# Mutations in a minibinder against the ascorbate-specific PTS system EIIA component

The target is the ascorbate-specific PTS system EIIA component: MLVKIIDKVEDYGEGIKISCNMLKEKGIIEEKYYNAIMSKIDEFGPYFCIADGVAMPHARPEDGSIETGVSVVKLNNPVDFLGKKISVFFTLSAKDNESHLGLLRQIAEVCMNKDKLNKIINSNNEKEIMEVF

The starting binder, and the first template, is: NDEELVAEAFKGDKIAMEILVDLRRYGKDEKPLTNVVIYLTRDVYYDLGLPIKEEAVKRVAKVIVDKVKKLAQ

Computed backbone of the complex, before any changes:
């Protein structure tokens, strides 16, 4: 799991771009994966908001997933995402449906536990965020 | 009809259903469960090549959430 704390971004696309670049630098996704996520948002809207302040952007394995993995971008100042305030991006890459569901389970368990989610949102320490998982 | 096809395909994904049951049993708040089910329901529509209509997605998601709640009892 890759974690970065950012003070703020200009828009939600920058937030997703940063989180995708973290995955790309580790060889987890191809460059085109970001474009696939943005195209899915254009077609379906905010399809991956799973809790207040939390977005979970993803695309399909054929859209450039090389490995299964997740990057976390936590914003100190939330960004507007089509009328929603987002503090955390969990950007997912999965090789197949089973891997995708496994990552979803981990992230959803945290989001359904307000103490854990608040620890992520309020943290200024990237290692502290990683340890929630 | 499309809603029935999607609901049956979703319920046939035993891994997804098992995860949703676990989330229902150990989660503190029901709202995120519904959002996860809506998220997955859209993916099922997309995988089947069926047109995605938000009202239909919400109806299917309710069917799935109700099933998950019963299984989690």
């Amino acid at each position: 799991m890759l974690v970065k704390i950012i003070d703020k971004v200009e828009d939600y696309g920058e937030g997703i771009k940063i989180s995708c670049n973290m995955l790309k630098e580790k060889g987890i996704i191809e460059e085109k994966y970001y474009n696939a996520i943005m195209s899915k948002i254009d077609e379906f809207g905010p399809y991956f908001c799973i809790a207040d302040g939390v977005a979970m952007p993803h695309a399909r394995p054929e859209d450039g997933s090389i490995e299964t993995g997740v990057s976390v971008v936590k914003l100190n100042n939330p960004v507007d995402f089509l009328g929603k305030k987002i503090s955390v991006f969990f950007t997912l890459s999965a090789k197949d449906n089973e891997s995708h569901l496994g990552l979803l389970r981990q992230i959803a368990e945290v989001c359904m536990n307000k103490d854990k989610l608040n620890k992520i949102i309020n943290s200024n320490n990237e290692k502290e965020i990683m340890e929630v998982f | 009809n499309d809603e029935e096809l999607v609901a049956e395909a979703f319920k046939g994904d035993k891994i997804a259903m098992e995860i949703l049951v676990d989330l229902r049993r150990y989660g503190k708040d029901e709202k995120p469960l519904t959002n996860v089910v809506i998220y997955l329901t859209r993916d099922v529509y997309y995988d089947l090549g069926l047109p995605i209509k938000e009202e239909a997605v919400k109806r299917v998601a309710k069917v799935i959430v109700d099933k998950v709640k019963k299984l989690a009892q």

All structures and binding outcomes here are computed, and none has been tested by experiment.

## Y46D and I52V

The binder's Tyr46, in helix 3, lies against target Phe44 and Arg60, and its loop residue Ile52 also touches Phe44. Replacing them with aspartate and valine leaves predicted binding about the same. Asp46 forms salt bridges with target Lys40 and Arg60, while Val52 still reaches Phe44. Charge pairing may make up for the lost aromatic contact.

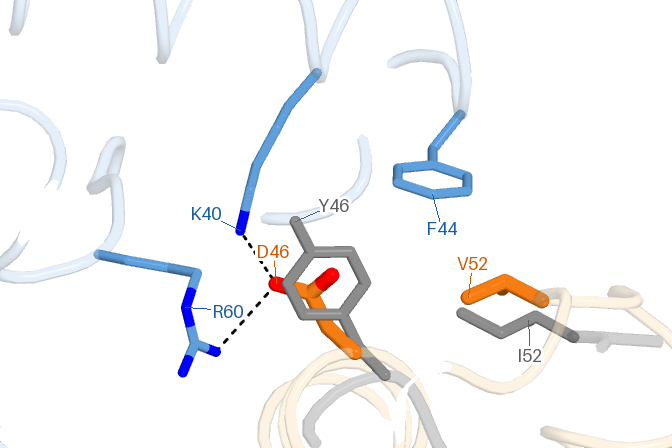
Y46D and I52V near target Lys40, Phe44 and Arg60, with old side chains in gray, new ones in orange and target residues in blue. In every panel, a dashed line is a polar contact in that particular model; the discussion ignores those that don't recur across predictions.

## I19V and K28R

Binder Ile19, in helix 2, touches target Leu101 and Arg105, whereas the binder's loop residue Lys28 has no lasting partner on the target. Valine and arginine at these positions are predicted to be tolerated, without improving on the template. Val19 keeps only Arg105, and Arg28 remains uninvolved, suggesting that position 19 need not reach Leu101.

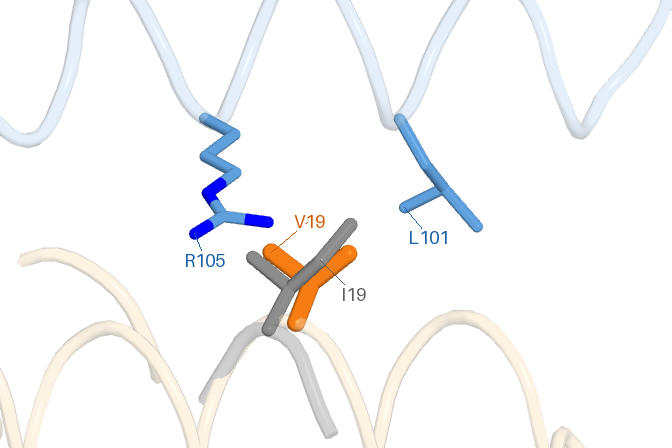
I19V beside target Leu101 and Arg105.

## I19Q and V36W

Glutamine replaces binder Ile19, beside target Leu101 and Arg105, and tryptophan replaces Val36, which meets target Leu104 from helix 3. The variant is predicted to bind far worse. No reliable complex emerges. The indole may crowd a site suited to valine, or the amide may be too polar, but the effects cannot be separated.

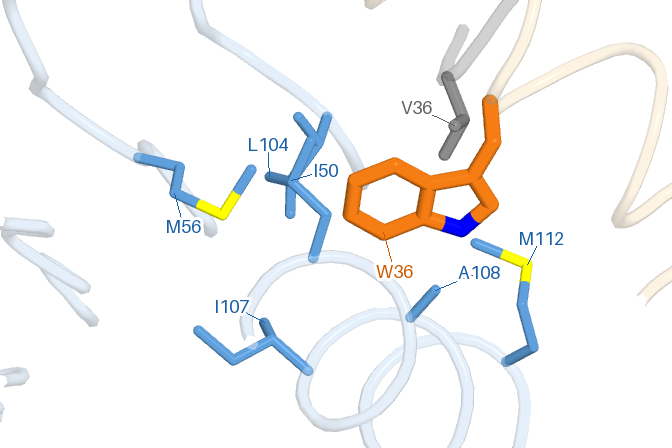
V36W among target residues including Ile50, Met56, Leu104 and Ile107.

## A16F

Ala16, whose methyl group faces target Leu101 from binder helix 2, becomes phenylalanine. The calculation disfavors this mutation and cannot place the binder with confidence. Although the neighboring surface is hydrophobic, there is probably too little room for a ring.

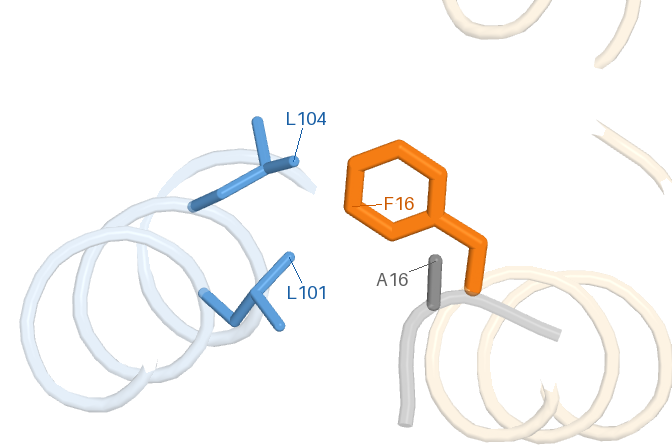
A16F next to target Leu101 and Leu104.

## I52R

Arginine takes the place of Ile52, the binder loop residue resting on target Phe44. Predicted binding is essentially unchanged, and the starting design remains the template. Arg52 lies against Phe44 and hydrogen bonds to its backbone, while binder Leu40 loses touch with target Leu101. Arginine's aliphatic stem can apparently stand in for isoleucine.

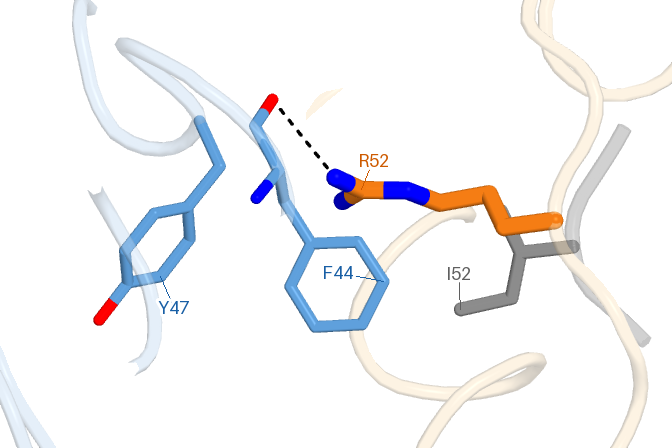
I52R with target Phe44 and Tyr47.

## P32T

Pro32, early in binder helix 3, contacts target Met112. With threonine there, the design is predicted to bind far more tightly, and it becomes the template.

Thr32 retains Met112, and the new contacts arise around it. Binder Tyr26 and Asp29 now reach Met112, and binder Asn35 hydrogen bonds to the backbone of target Ile50, although binder Leu23 loses target Glu109. Removing the rigid proline ring may let the helix and the preceding loop settle closer to the target.

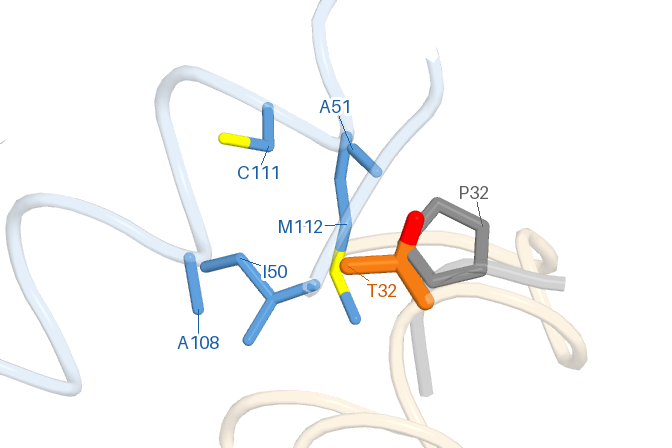
P32T amid target Ile50, Ala51, Ala108, Cys111 and Met112.

## D22W and L23Q

In binder helix 2, Asp22 forms a salt bridge with target Arg105, and Leu23 covers target Ala108 and Met112. Changing them to tryptophan and glutamine is predicted to be severely damaging, leaving no dependable binding geometry. The variant removes both a complementary charge and a nonpolar side chain, and either loss could be responsible.

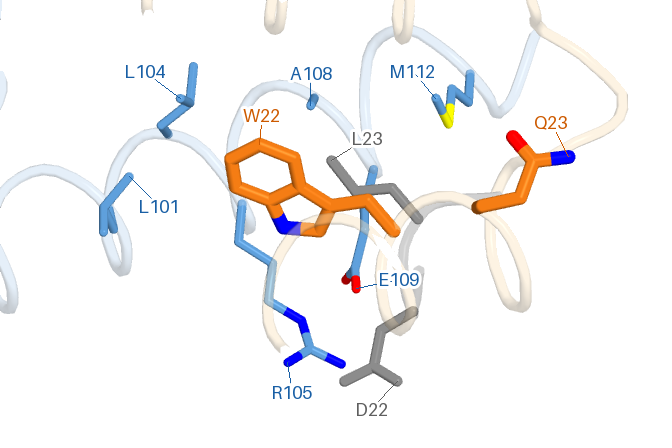
D22W and L23Q laid onto the template's pose, near target Arg105, Ala108 and Met112.

## I19W

Binder Ile19, in contact with target Leu101 and Arg105, is enlarged to tryptophan. Predicted binding is much weaker. Trp19 keeps those partners and adds target Leu104, but binder Ile15 separates from target Glu98 and Leu101, and binder Asp13 loses its hydrogen bond to target Asn97. The bulky ring seems to lever the beginning of helix 2 off the surface.

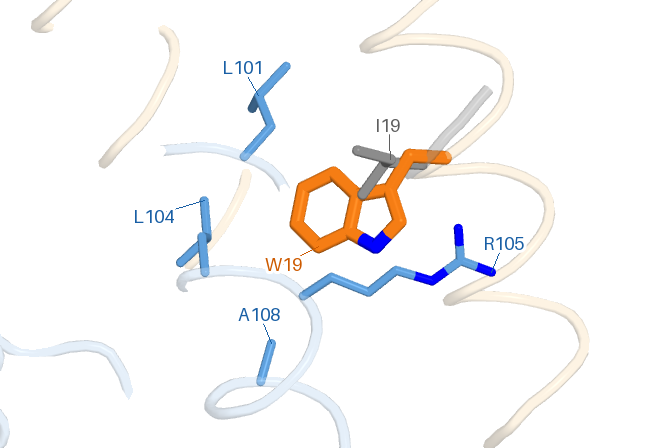
I19W against target Leu101, Leu104, Arg105 and Ala108.

## Y39K

Tyr39, in binder helix 3, sits among target Phe48, Met56, His58, His100 and Leu104, hydrogen bonding to the histidines. Lysine at this position is strongly disfavored by the calculation. No trustworthy pose results, plausibly because a positive charge is costly to bury among largely nonpolar neighbors.

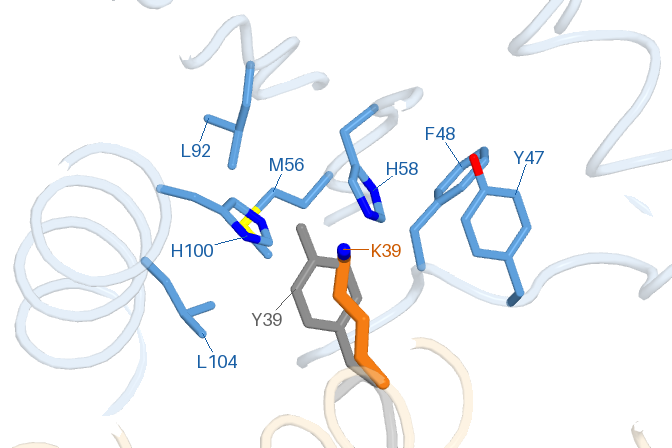
Y39K superimposed on the template's pose, with target Phe48, Met56, His58, His100 and Leu104.

## I15L and I19V

Two isoleucines of binder helix 2 change: Ile15, touching target Glu98 and Leu101, becomes leucine, and Ile19, touching target Leu101 and Arg105, becomes valine. The pair is predicted to be advantageous and joins P32T in the template.

Leu15 keeps the same partners, Val19 retains only Arg105, and the hydrogen bond from binder Asp13 to target Asn97 disappears. These contacts do not explain the gain. I19V was neutral alongside K28R, which hints at a better fit for leucine, but that comparison used another template.

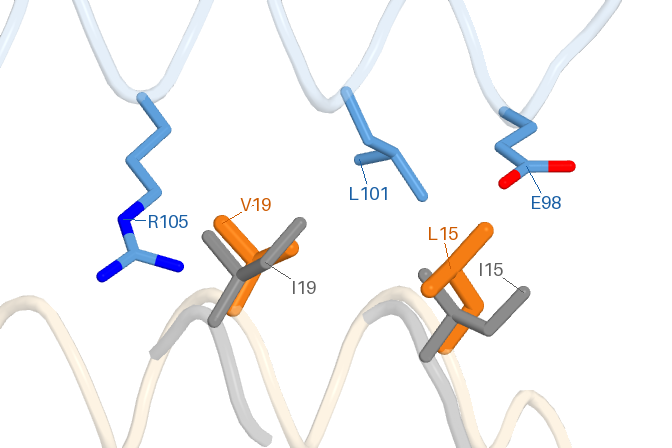
I15L and I19V facing target Glu98, Leu101 and Arg105.

## D13S and T32F

The binder's loop residue Asp13, now only grazing target Asn97, becomes serine, and its Thr32, against target Met112, becomes phenylalanine. This variant is predicted to bind worse.

Ser13 makes no persistent contact, while Phe32 spreads over target Ile50, Ala51, Ala108, Cys111 and Met112. However, binder Leu23 and Asp29 lose target Arg105 and Met112, respectively, and binder Asn35 loses its hydrogen bond to Ile50. The ring may gain its contacts by displacing its neighbors, though D13S could contribute to the decline.

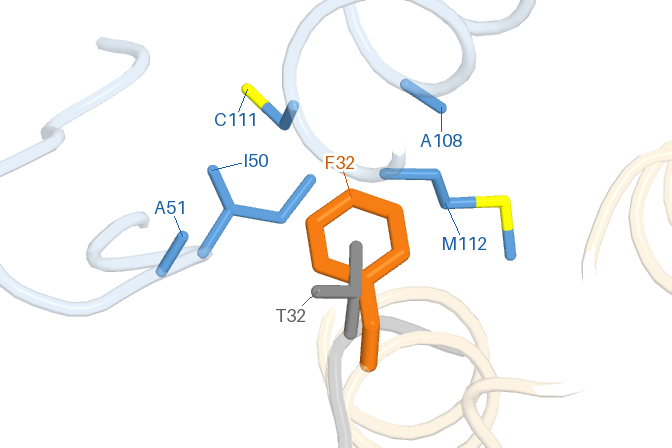
T32F surrounded by target Ile50, Ala51, Ala108, Cys111 and Met112.

## Y46G

Glycine removes the side chain of binder Tyr46, which lies on target Phe44 and Arg60. The calculation finds little difference, so the template stays. Gly46 has no stable contact, and binder Asp13 regains its hydrogen bond to target Asn97. The tyrosine ring appears to contribute little overall.

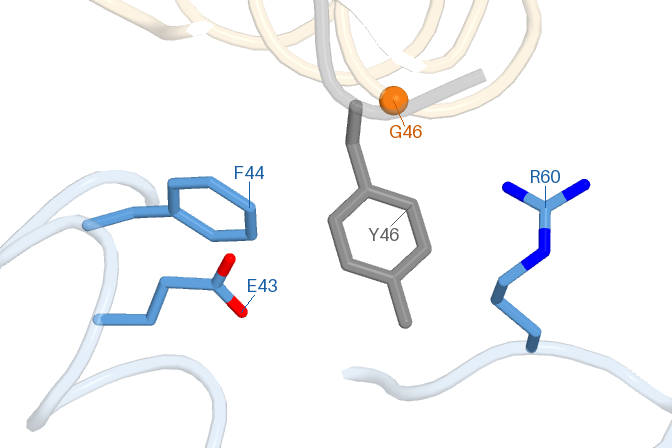
Y46G near target Glu43, Phe44 and Arg60.

## Y46M

The same binder tyrosine, beside target Phe44 and Arg60, is exchanged for methionine. This mutation is predicted to be tolerated, with no gain. Met46 touches target Phe44 and Tyr47, apparently trading one modest contribution for another.

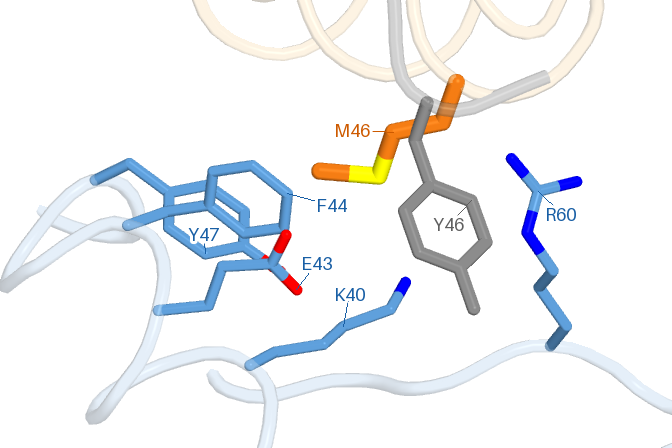
Y46M with target residues including Phe44, Tyr47 and Arg60.

## L33I and Y46F

Within binder helix 3, Leu33, which scarcely reaches target Met112, becomes isoleucine, and Tyr46, on target Phe44 and Arg60, becomes phenylalanine. The design is predicted to bind far more weakly.

Ile33 contacts Met112, while Phe46 loses the ring contacts and hydrogen bonds to Arg60 through its own backbone. This hardly accounts for so large a drop. Since position 46 tolerates even glycine, suspicion falls on the β-branched isoleucine, but it is not tested alone.

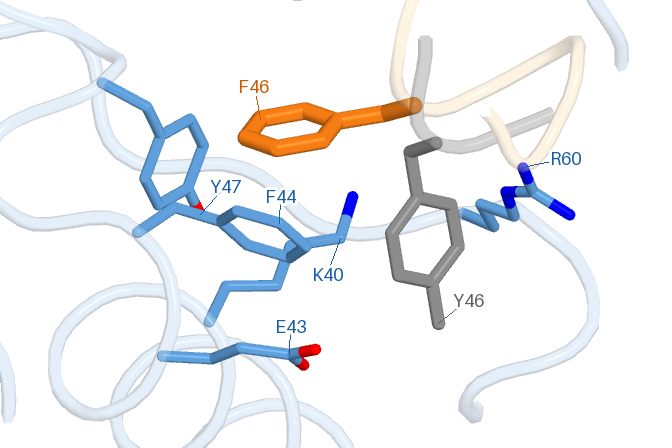
Y46F alongside target Lys40, Phe44, Tyr47 and Arg60.

## D29A and I52V

Two binder loop residues are shortened: Asp29, against target Met112, to alanine, and Ile52, against target Phe44, to valine. The combination is disfavored by the calculation. Both keep their partners, so the contacts offer no explanation. I52V was tolerated alongside Y46D, raising the possibility that Asp29 helps to shape the loop before helix 3.

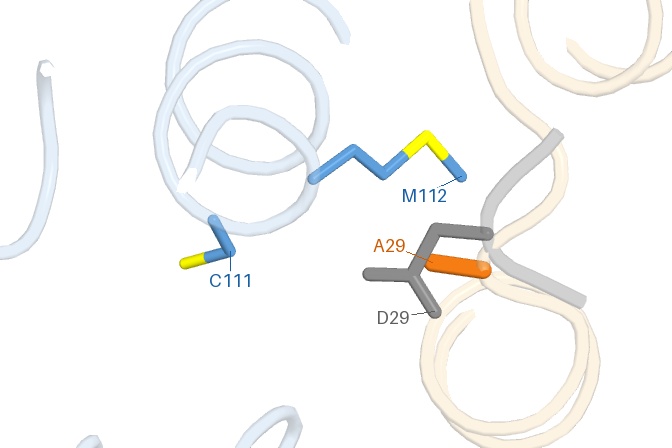
D29A beside target Cys111 and Met112.

## Y39V and Y46Q

In the current template, binder Tyr39 touches target Met56, His58 and Leu104 and hydrogen bonds to His58, while binder Tyr46 meets target Phe44 and Arg60. Substituting valine and glutamine leaves predicted binding about level, and neither is carried forward.

Val39 contacts target Phe48, Gln46 hydrogen bonds to target Lys40, and binder Asp13 recovers its bond to target Asn97. Compared with lysine, a small nonpolar residue seems acceptable at position 39, although the new hydrogen bonds may mask a cost.

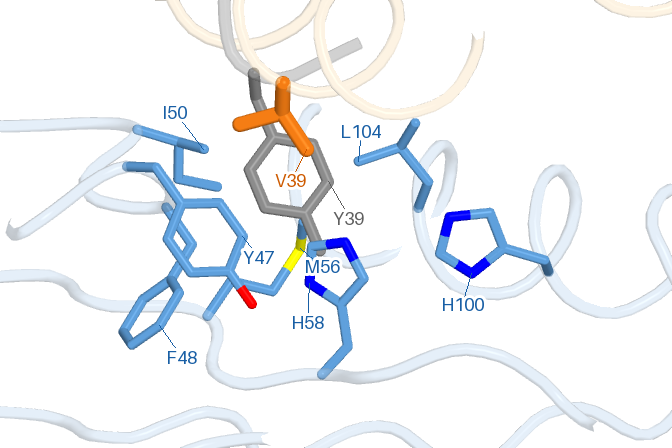
Y39V among target residues including Phe48, Met56, His58 and Leu104.

## G27S and Y46E

Gly27, a binder loop residue without a regular target contact, becomes serine, and binder Tyr46, on target Phe44 and Arg60, becomes glutamate. The variant is predicted to bind better, and both mutations are kept.

Glu46 forms salt bridges with target Lys40 and Arg60. Binder Ser27 and Leu33 meet target Met112, binder Tyr26 hydrogen bonds to the backbone of target Glu109, and binder Asp13 bonds again to target Asn97. Charge complementarity and a better seated loop may both help. Aspartate at position 46 made the same salt bridges without a net gain, so glutamate cannot be given sole credit.

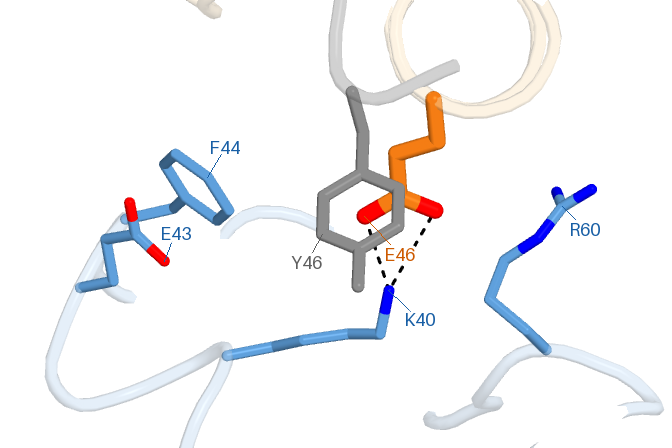
Y46E with target Lys40, Glu43, Phe44 and Arg60.

## The design carrying I15L, I19V, G27S, P32T and Y46E

The best design of the series has a confidently modelled interface and is predicted to bind far better than the start. Its sequence is: NDEELVAEAFKGDKLAMEVLVDLRRYSKDEKTLTNVVIYLTRDVYEDLGLPIKEEAVKRVAKVIVDKVKKLAQ

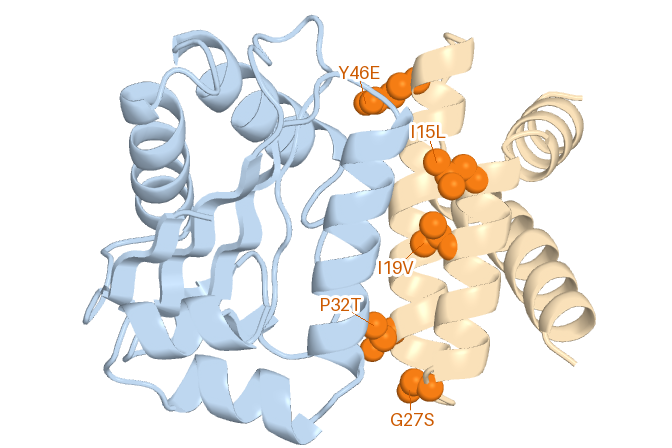
The whole final complex, with the target in pale blue, the binder in pale orange and the side chains that differ from the start as orange spheres.

The predictions favor a binder that covers target Leu101, Leu104, Ala108 and Met112 with nonpolar side chains of modest size. Binder Leu15, Ala16, Val19, Leu23, Val36 and Leu40 form this face, with Asp22 alongside to pair with target Arg105. Large aromatics are disfavored at binder positions 16 and 19, and possibly at 36. At position 39, tyrosine offers both packing and hydrogen bonds to target His58 and His100. Valine is tolerated there together with Y46Q, but lysine should be avoided.

The largest predicted gain comes from threonine in place of proline at binder position 32, accompanied by closer engagement of target Met112 and the Ile50 backbone. Variants containing T32F, L33I or D29A fare worse, although each carries a second mutation. Binder positions 46 and 52 are more permissive, and the favored design presents acidic Glu46 and Asp47 to the basic patch of target Lys40 and Arg60. Throughout, the calculation favors side chains that let their neighbors stay seated over bulky ones that gain contacts at their expense.